User: The target is the MaoC domain protein dehydratase from Tissierellia.

Target sequence: MFFEDYRIGQVFDEEIEDVIFSEEEIIEASEKYDPRDIHVDKEAARKSRFGELIAPGAYANLVLWAAWVRTGIDRDGVIAGTRILSCKWLRPVLANTRYRVKVEIVGKKRREGRNDGLVDFKMTAENPKGEIVTEYTAQALVRSKDGI

Starting minibinder: GEKEFEELVNSEKWKKYGFSEELKNELKEGMEELKKIDDKEELKKKWKALDRKIDKVFKDIAGTENYDEKYKLVEGIDVGVTRFYKELFRRIPN

The two are predicted to dock like this:
């Protein structure tokens, strides 16, 4: 989709595959990027306030965002990410739990005299109870198809 | 995957928490139907029908006794079914 194709309030839901983390994926990524005991050691996590292994928040957001990228919807238009406007980790992200990913268009700004504009993508992930575990809004520079 | 699904629907916890044999048979039949499909769009459609049955189970256990334990069982089934669907989907040619 090009800049003009997006509508504020547009929601992508059924296009985005659900995400399930494995314990092995969480541990492997955590050992490299966020090696806290609650992310790398199942026994330590079991004894923690969380009671089980949890994913690092930033890692979880990358995996969830990849489900959006794999749809290909923004493939032809997106030039580059410019900002993270907001990131909220509201609940722990668990292994062996099915997360539903949604993306809502929450902002767009044409750059006057340019062949592009800024689009704001709000991603949410929900557990099977319908509770939001993460809320992540990314801004990207997007090509205009009006080819000016 | 399929193995995790079978372990859970045949578990002592299934009986303990009052899940029916009828529900077990419906879910097993749904899983077997998926195996026979060689088209990605048809596979996704049939999986969504099975997924709606599991979503109904999540709703039915809400606010009942032993909810946390029931939820964990149903979540394991949901994950098992979803992973199995993804395995089948990946194996079908584009």
């Amino acid at each position: 989709m090009f800049f003009e194709d997006y509508r504020i309030g547009q929601v992508f839901d059924e296009e985005i595959e659900d995400v399930i983390f494995s314990e092995e994926e969480i541990i492997e990524a955590s050992e490299k990027y966020d090696p806290r005991d609650i992310h790398v050691d199942k026994e330590a996590a079991r004894k923690s306030r969380f009671g089980e292994l949890i994913a690092p928040g930033a890692y979880a957001n990358l995996v969830l965002w990849a489900a959006w990228v794999r749809t290909g919807i923004d493939r032809d238009g997106v030039i580059a990410g410019t900002r993270i406007l907001s990131c909220k980790w509201l609940r722990p992200v668990l292994a062996n739990t099915r997360y539903r990913v949604k993306v809502e268009i929450v902002g767009k700004k044409r750059r006057e005299g340019r062949n592009d504009g800024l689009v704001d993508f709000k991603m949410t992930a929900e557990n099977p109870k319908g509770e939001i575990v993460t809320e992540y809004t990314a801004q990207a520079l997007v090509r205009s198809k009006d080819g000016i | 995957g399929e193995k995790e699904f079978e372990e859970l629907v045949n578990s002592e916890k299934w009986k303990k928490y009052g899940f029916s044999e009828e529900l077990k048979n419906e879910l097993k039949e749904g899983m077997e139907e998926l195996k026979k499909i060689d088209d990605k769009e048809e596979l996704k459609k049939k999986w969504k029908a099975l997924d709606r049955k599991i979503d109904k189970v999540f709703k039915d256990i809400a606010g009942t006794e032993n909810y946390d334990e029931k939820y964990k069982l149903v979540e394991g089934i949901d994950v098992g079914v979803t992973r199995f669907y993804k395995e089948l989907f990946r194996r079908i040619p584009n």

Advisor: All structures and substitution effects here come from computational predictions, not measurements.

User: How does binding shift, if at all, with D78E in the binder?

Advisor: It is predicted to shift downward. Asp78 forms a salt bridge with the target's Arg98, whereas the glutamate variant cannot be placed reliably. The charge is unchanged, so side-chain length probably matters.

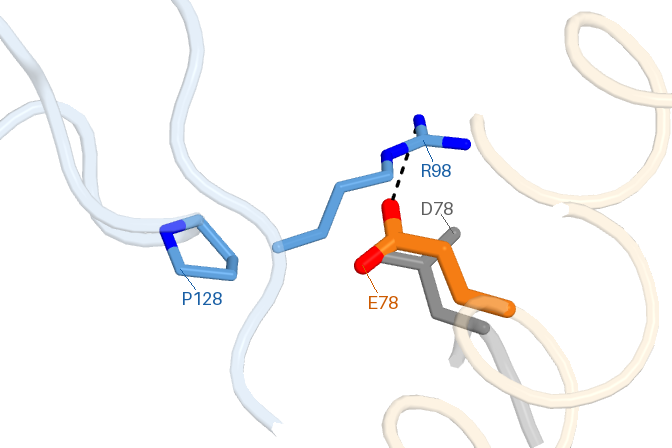
D78E near target Arg98 and Pro128, with the old side chain gray, the new one orange and target residues blue. Dashes in these pictures mark polar contacts in a single prediction; the discussion ignores those that don't recur across predictions.

User: How would binding shift if the binder took on F58M?

Advisor: It is not expected to shift. Phe58 rests against the target's Pro128, while methionine finds no lasting contact. Other contacts also go, perhaps offset by a new salt bridge from binder Lys86 to target Glu17.

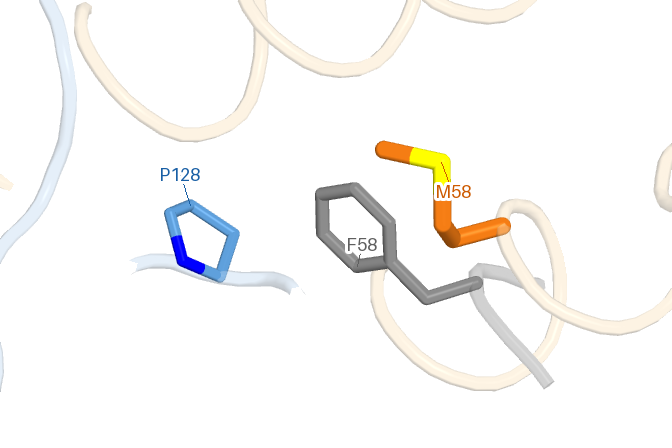
F58M beside target Pro128.

User: Should I expect R83Q to leave binding intact, or change it?

Advisor: Expect a change for the worse. Arg83 lies against the target's Ile20 and hydrogen-bonds to its Asn96 and Phe21 backbone. With the shorter, neutral glutamine, no dependable binding arrangement emerges.

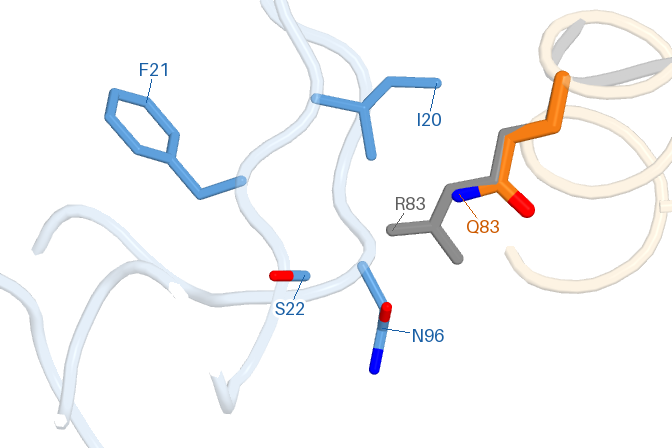
R83Q overlaid on the earlier pose, with target Ile20, Phe21, Ser22 and Asn96.

User: Does A62K improve binding over the incumbent, still the starting design?

Advisor: Yes, predicted binding improves, and A62K is carried forward. Neither residue at this loop position holds a steady target contact in this trial, so the effect may be indirect. The target's Arg98 gains contacts with binder Asp55 and Asp78, while losing Trp47's packing and Thr82's hydrogen bond.

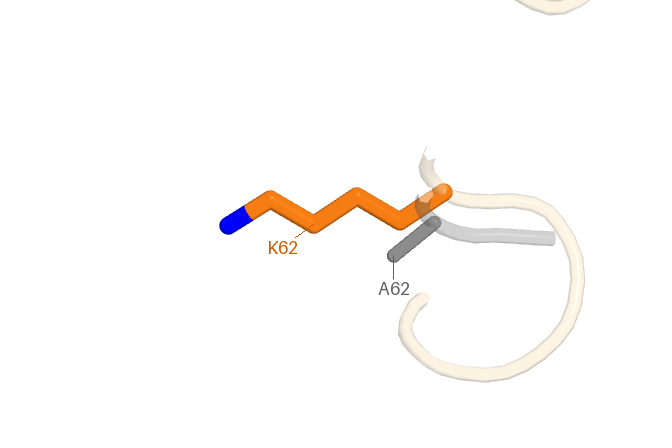
A62K, with no target residue close enough to draw.

User: Which way, if any, does binding shift with W47Y?

Advisor: It shifts sharply upward in the prediction, and W47Y joins the incumbent. Trp47, on helix 4, only grazes the target's Asp18 and Arg98. Tyrosine hydrogen-bonds to Asp18, plausibly because its hydroxyl suits that acidic loop. Binder Lys44 also gains a hydrogen bond to the target's Glu15 backbone.

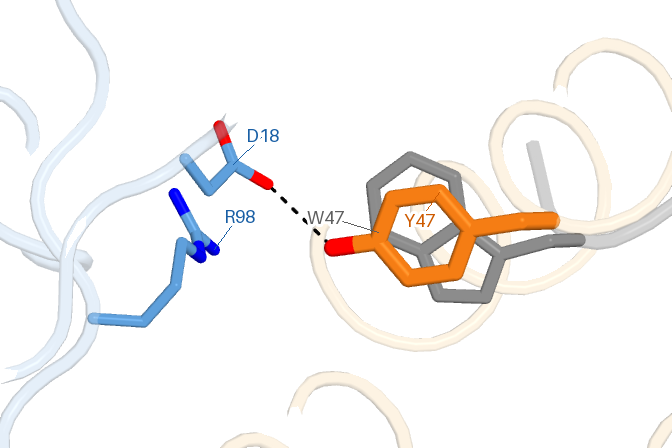
W47Y with target Asp18 and Arg98.

User: What would happen if the binder took on Y71V?

Advisor: Binding is expected to weaken greatly. Tyr71, on helix 5, sits against the target's Pro128 and Lys129. Valine keeps only Lys129, probably lacking the ring's reach, and polar links to target Glu15, Thr97 and Arg98 are lost elsewhere.

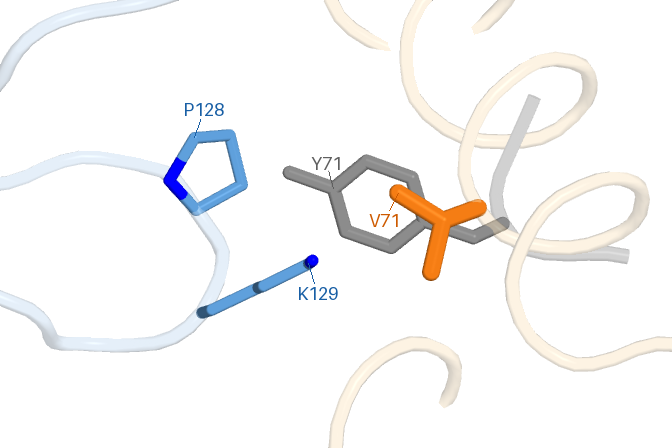
Y71V with target Pro128 and Lys129.

User: Should F58I leave binding intact, or change it?

Advisor: It leaves predicted binding intact. Isoleucine meets the target's Pro128 as phenylalanine does, suggesting that this contact needs no aromatic ring. The incumbent keeps Phe58.

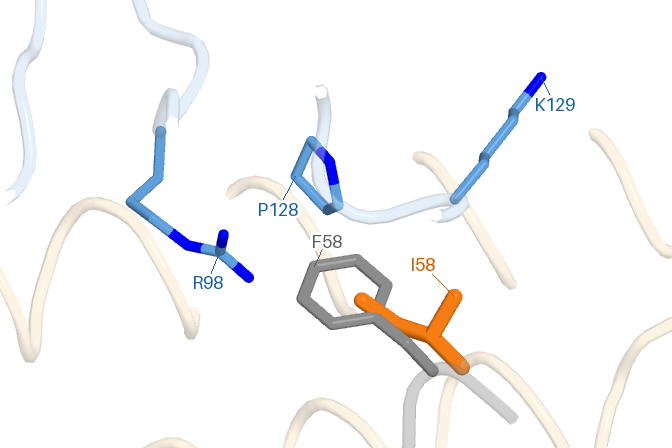
F58I with target Arg98, Pro128 and Lys129.

User: Does Y71Q bind better than the incumbent?

Advisor: No, predicted binding declines steeply. Tyrosine's packing against target Pro128 and Lys129 gives way to an uncertain placement of the binder. A flexible amide seems a poor replacement for a broad ring.

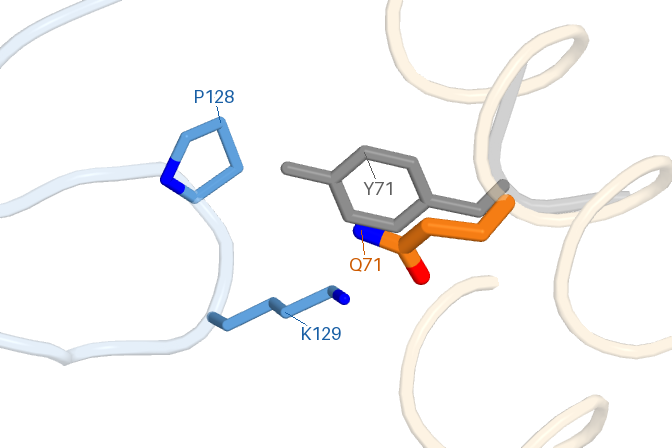
Y71Q with target Pro128 and Lys129.

User: How does binding shift, if at all, with Y71K?

Advisor: It is predicted to shift far downward, with no reliable bound arrangement. Lysine might repel the target's Lys129, but neutral valine and glutamine also fare badly, so losing tyrosine's packing is the likelier shared cause.

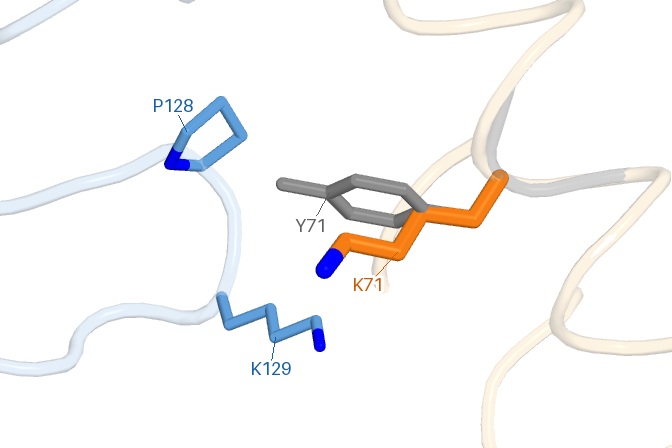
Y71K overlaid on the earlier pose, with target Pro128 and Lys129.

User: How would binding respond to T82E?

Advisor: It is expected to weaken greatly. Thr82 nestles against the target's Ile20, and the variant has no convincing fit. Glutamate may be too long and too charged for a spot beside that hydrophobic side chain.

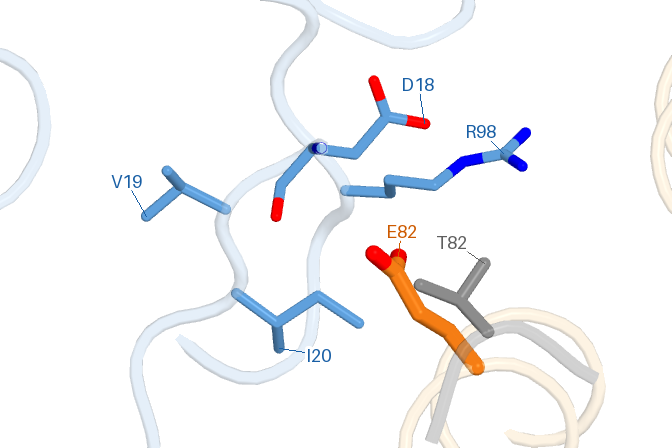
T82E with target Asp18, Val19, Ile20 and Arg98.

User: Should I expect R52L to preserve binding, or change it?

Advisor: Expect a change for the worse. Arg52 only brushes the target's Glu14, and leucine makes no stable contact. Binder Asp51 and Asp55 also lose their salt bridges to target Arg100, so arginine may help position helix 4.

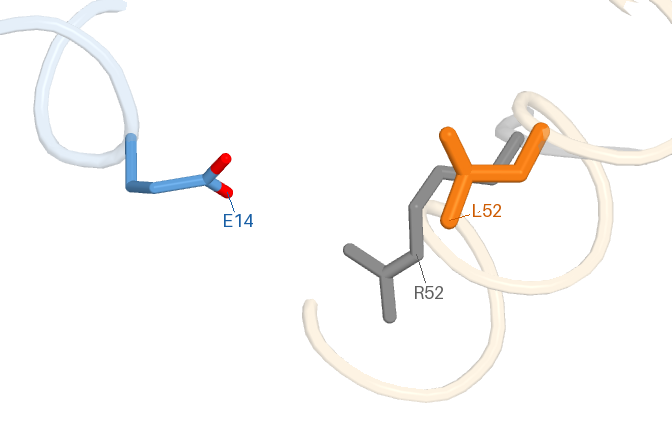
R52L beside target Glu14.

User: Compared with the incumbent, does D51S improve binding?

Advisor: Yes, computed binding improves, and D51S is kept. Asp51 forms salt bridges with the target's Arg98 and Arg100 but sits close to its negative Asp18. Serine hydrogen-bonds to Arg100 and presumably relieves that repulsion. Binder Tyr47 now also packs against Asp18, and Lys48 hydrogen-bonds to the target's Ile16 backbone.

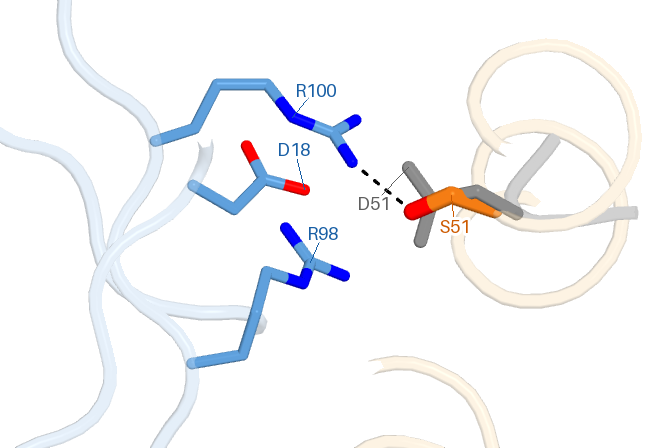
D51S with target Asp18, Arg98 and Arg100.

User: Does binding shift at all with Y67E?

Advisor: It doesn't shift in the prediction. Tyr67 merely skims the target's Lys129 and glutamate has no steady partner, so little seems at stake. The incumbent stays.

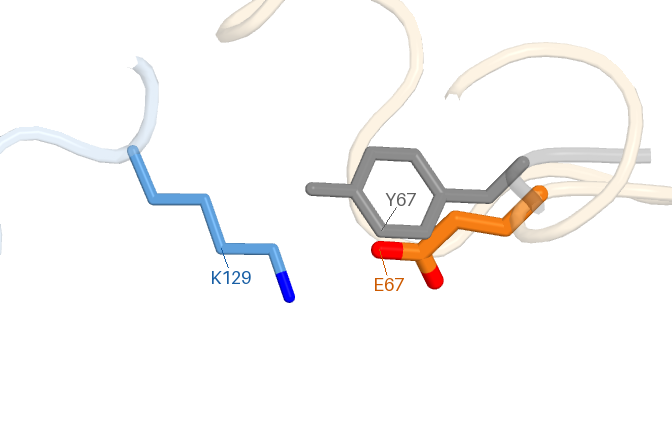
Y67E beside target Lys129.

User: How would binding shift with F89H?

Advisor: It is expected to hold level, and Phe89 stays. Either ring makes only glancing contact with the target's Glu17, suggesting a peripheral position.

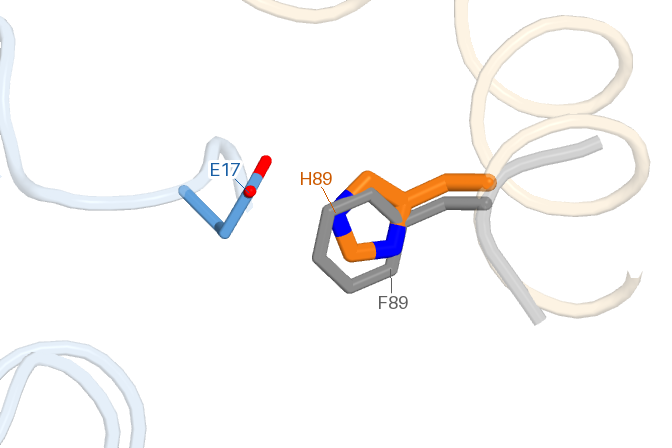
F89H beside target Glu17.

User: Would K48N leave binding intact, or alter it?

Advisor: It leaves modelled binding intact and is not adopted. Lys48 bonds to the target's Ile16 backbone and Asp18, but lies near its positive Arg100. Asparagine just grazes target Glu14, so lost attraction and relieved repulsion may cancel.

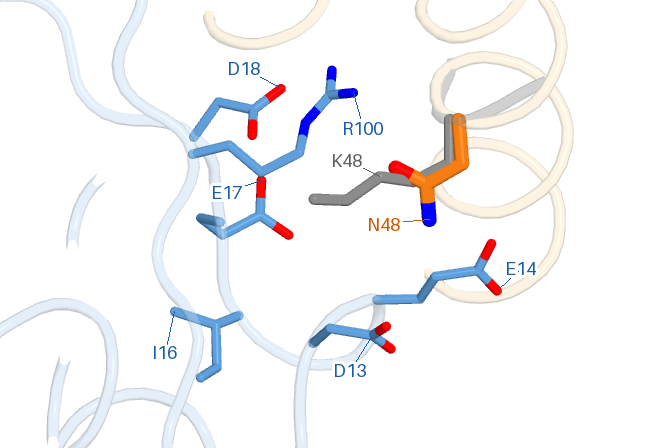
K48N with target Glu14, Ile16, Asp18 and Arg100.

User: Does K86F improve on the incumbent?

Advisor: No, predicted binding is on a par, so Lys86 stays. Its hydrogen bond to the target's Asp18 backbone is exchanged for phenylalanine packing against target Ile20, apparently an even trade.

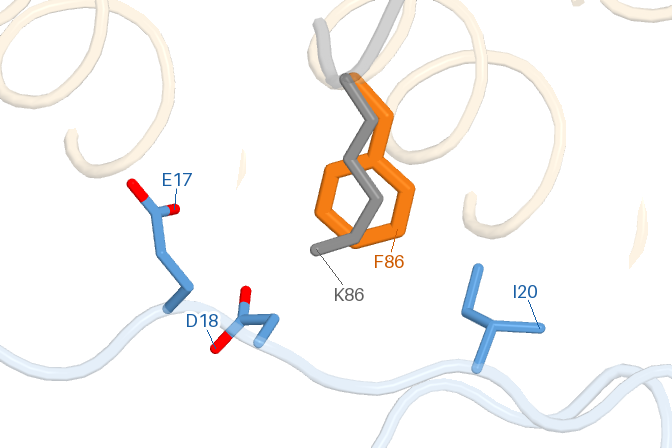
K86F with target Glu17, Asp18 and Ile20.

User: How does binding shift, if at all, with E75Q?

Advisor: No shift is predicted, and Glu75 stays. Both residues hydrogen-bond to the target's Thr97, with glutamine also reaching its Asn96 backbone. The charge therefore seems dispensable.

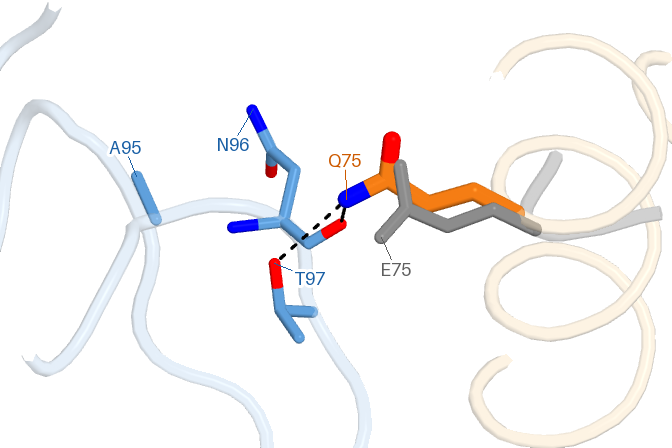
E75Q with target Ala95, Asn96 and Thr97.

User: How would binding shift if the binder took on F58Y?

Advisor: It is expected to stay about the same, so the incumbent stands. Both rings lean on the target's Pro128, and the hydroxyl adds no contact.

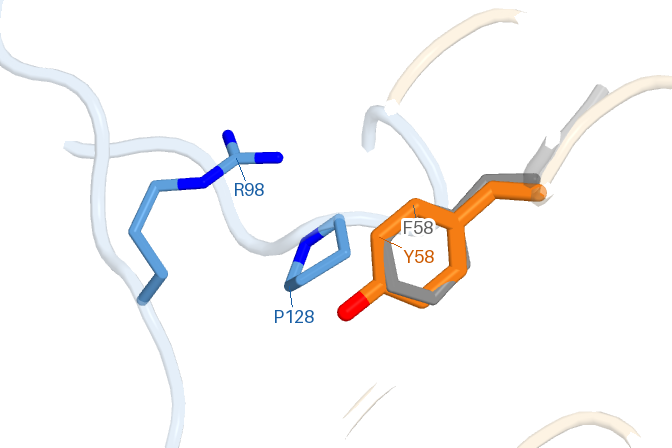
F58Y with target Arg98 and Pro128.

User: Which design ranks best overall?

Advisor: The one carrying W47Y, D51S and A62K, with a confidently modelled interface and far better predicted binding than the start.

Its sequence: GEKEFEELVNSEKWKKYGFSEELKNELKEGMEELKKIDDKEELKKKYKALSRKIDKVFKDIKGTENYDEKYKLVEGIDVGVTRFYKELFRRIPN

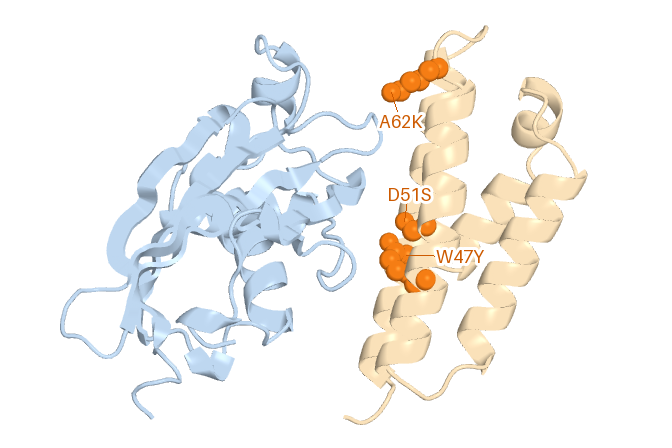
The whole final complex, with the target pale blue, the binder pale orange and side chains that differ from the start as orange spheres.

User: What does this target want from a binder?

Advisor: On binder helix 4, the predictions favor tyrosine at 47 to hydrogen-bond with target Asp18, a small neutral serine at 51 for target Arg100, and arginine at 52 facing target Glu14. In the best design, binder Asp55 pairs with target Arg98 and Arg100, while the loop residue Lys62 reaches the target's Lys129 backbone.

On helix 5, they favor tyrosine's ring at 71 against target Lys129, a short aspartate at 78 for target Arg98, and compact threonine at 82 and long arginine at 83 against target Ile20. Binder positions 48, 58, 67, 75, 86 and 89 tolerate the substitutions tried.

The predictions argue against valine, glutamine or lysine at 71, glutamate at 78 or 82, and giving up the arginine at 52 or 83. They also disfavor aspartate at 51 beside the target's Asp18, even though it makes salt bridges there.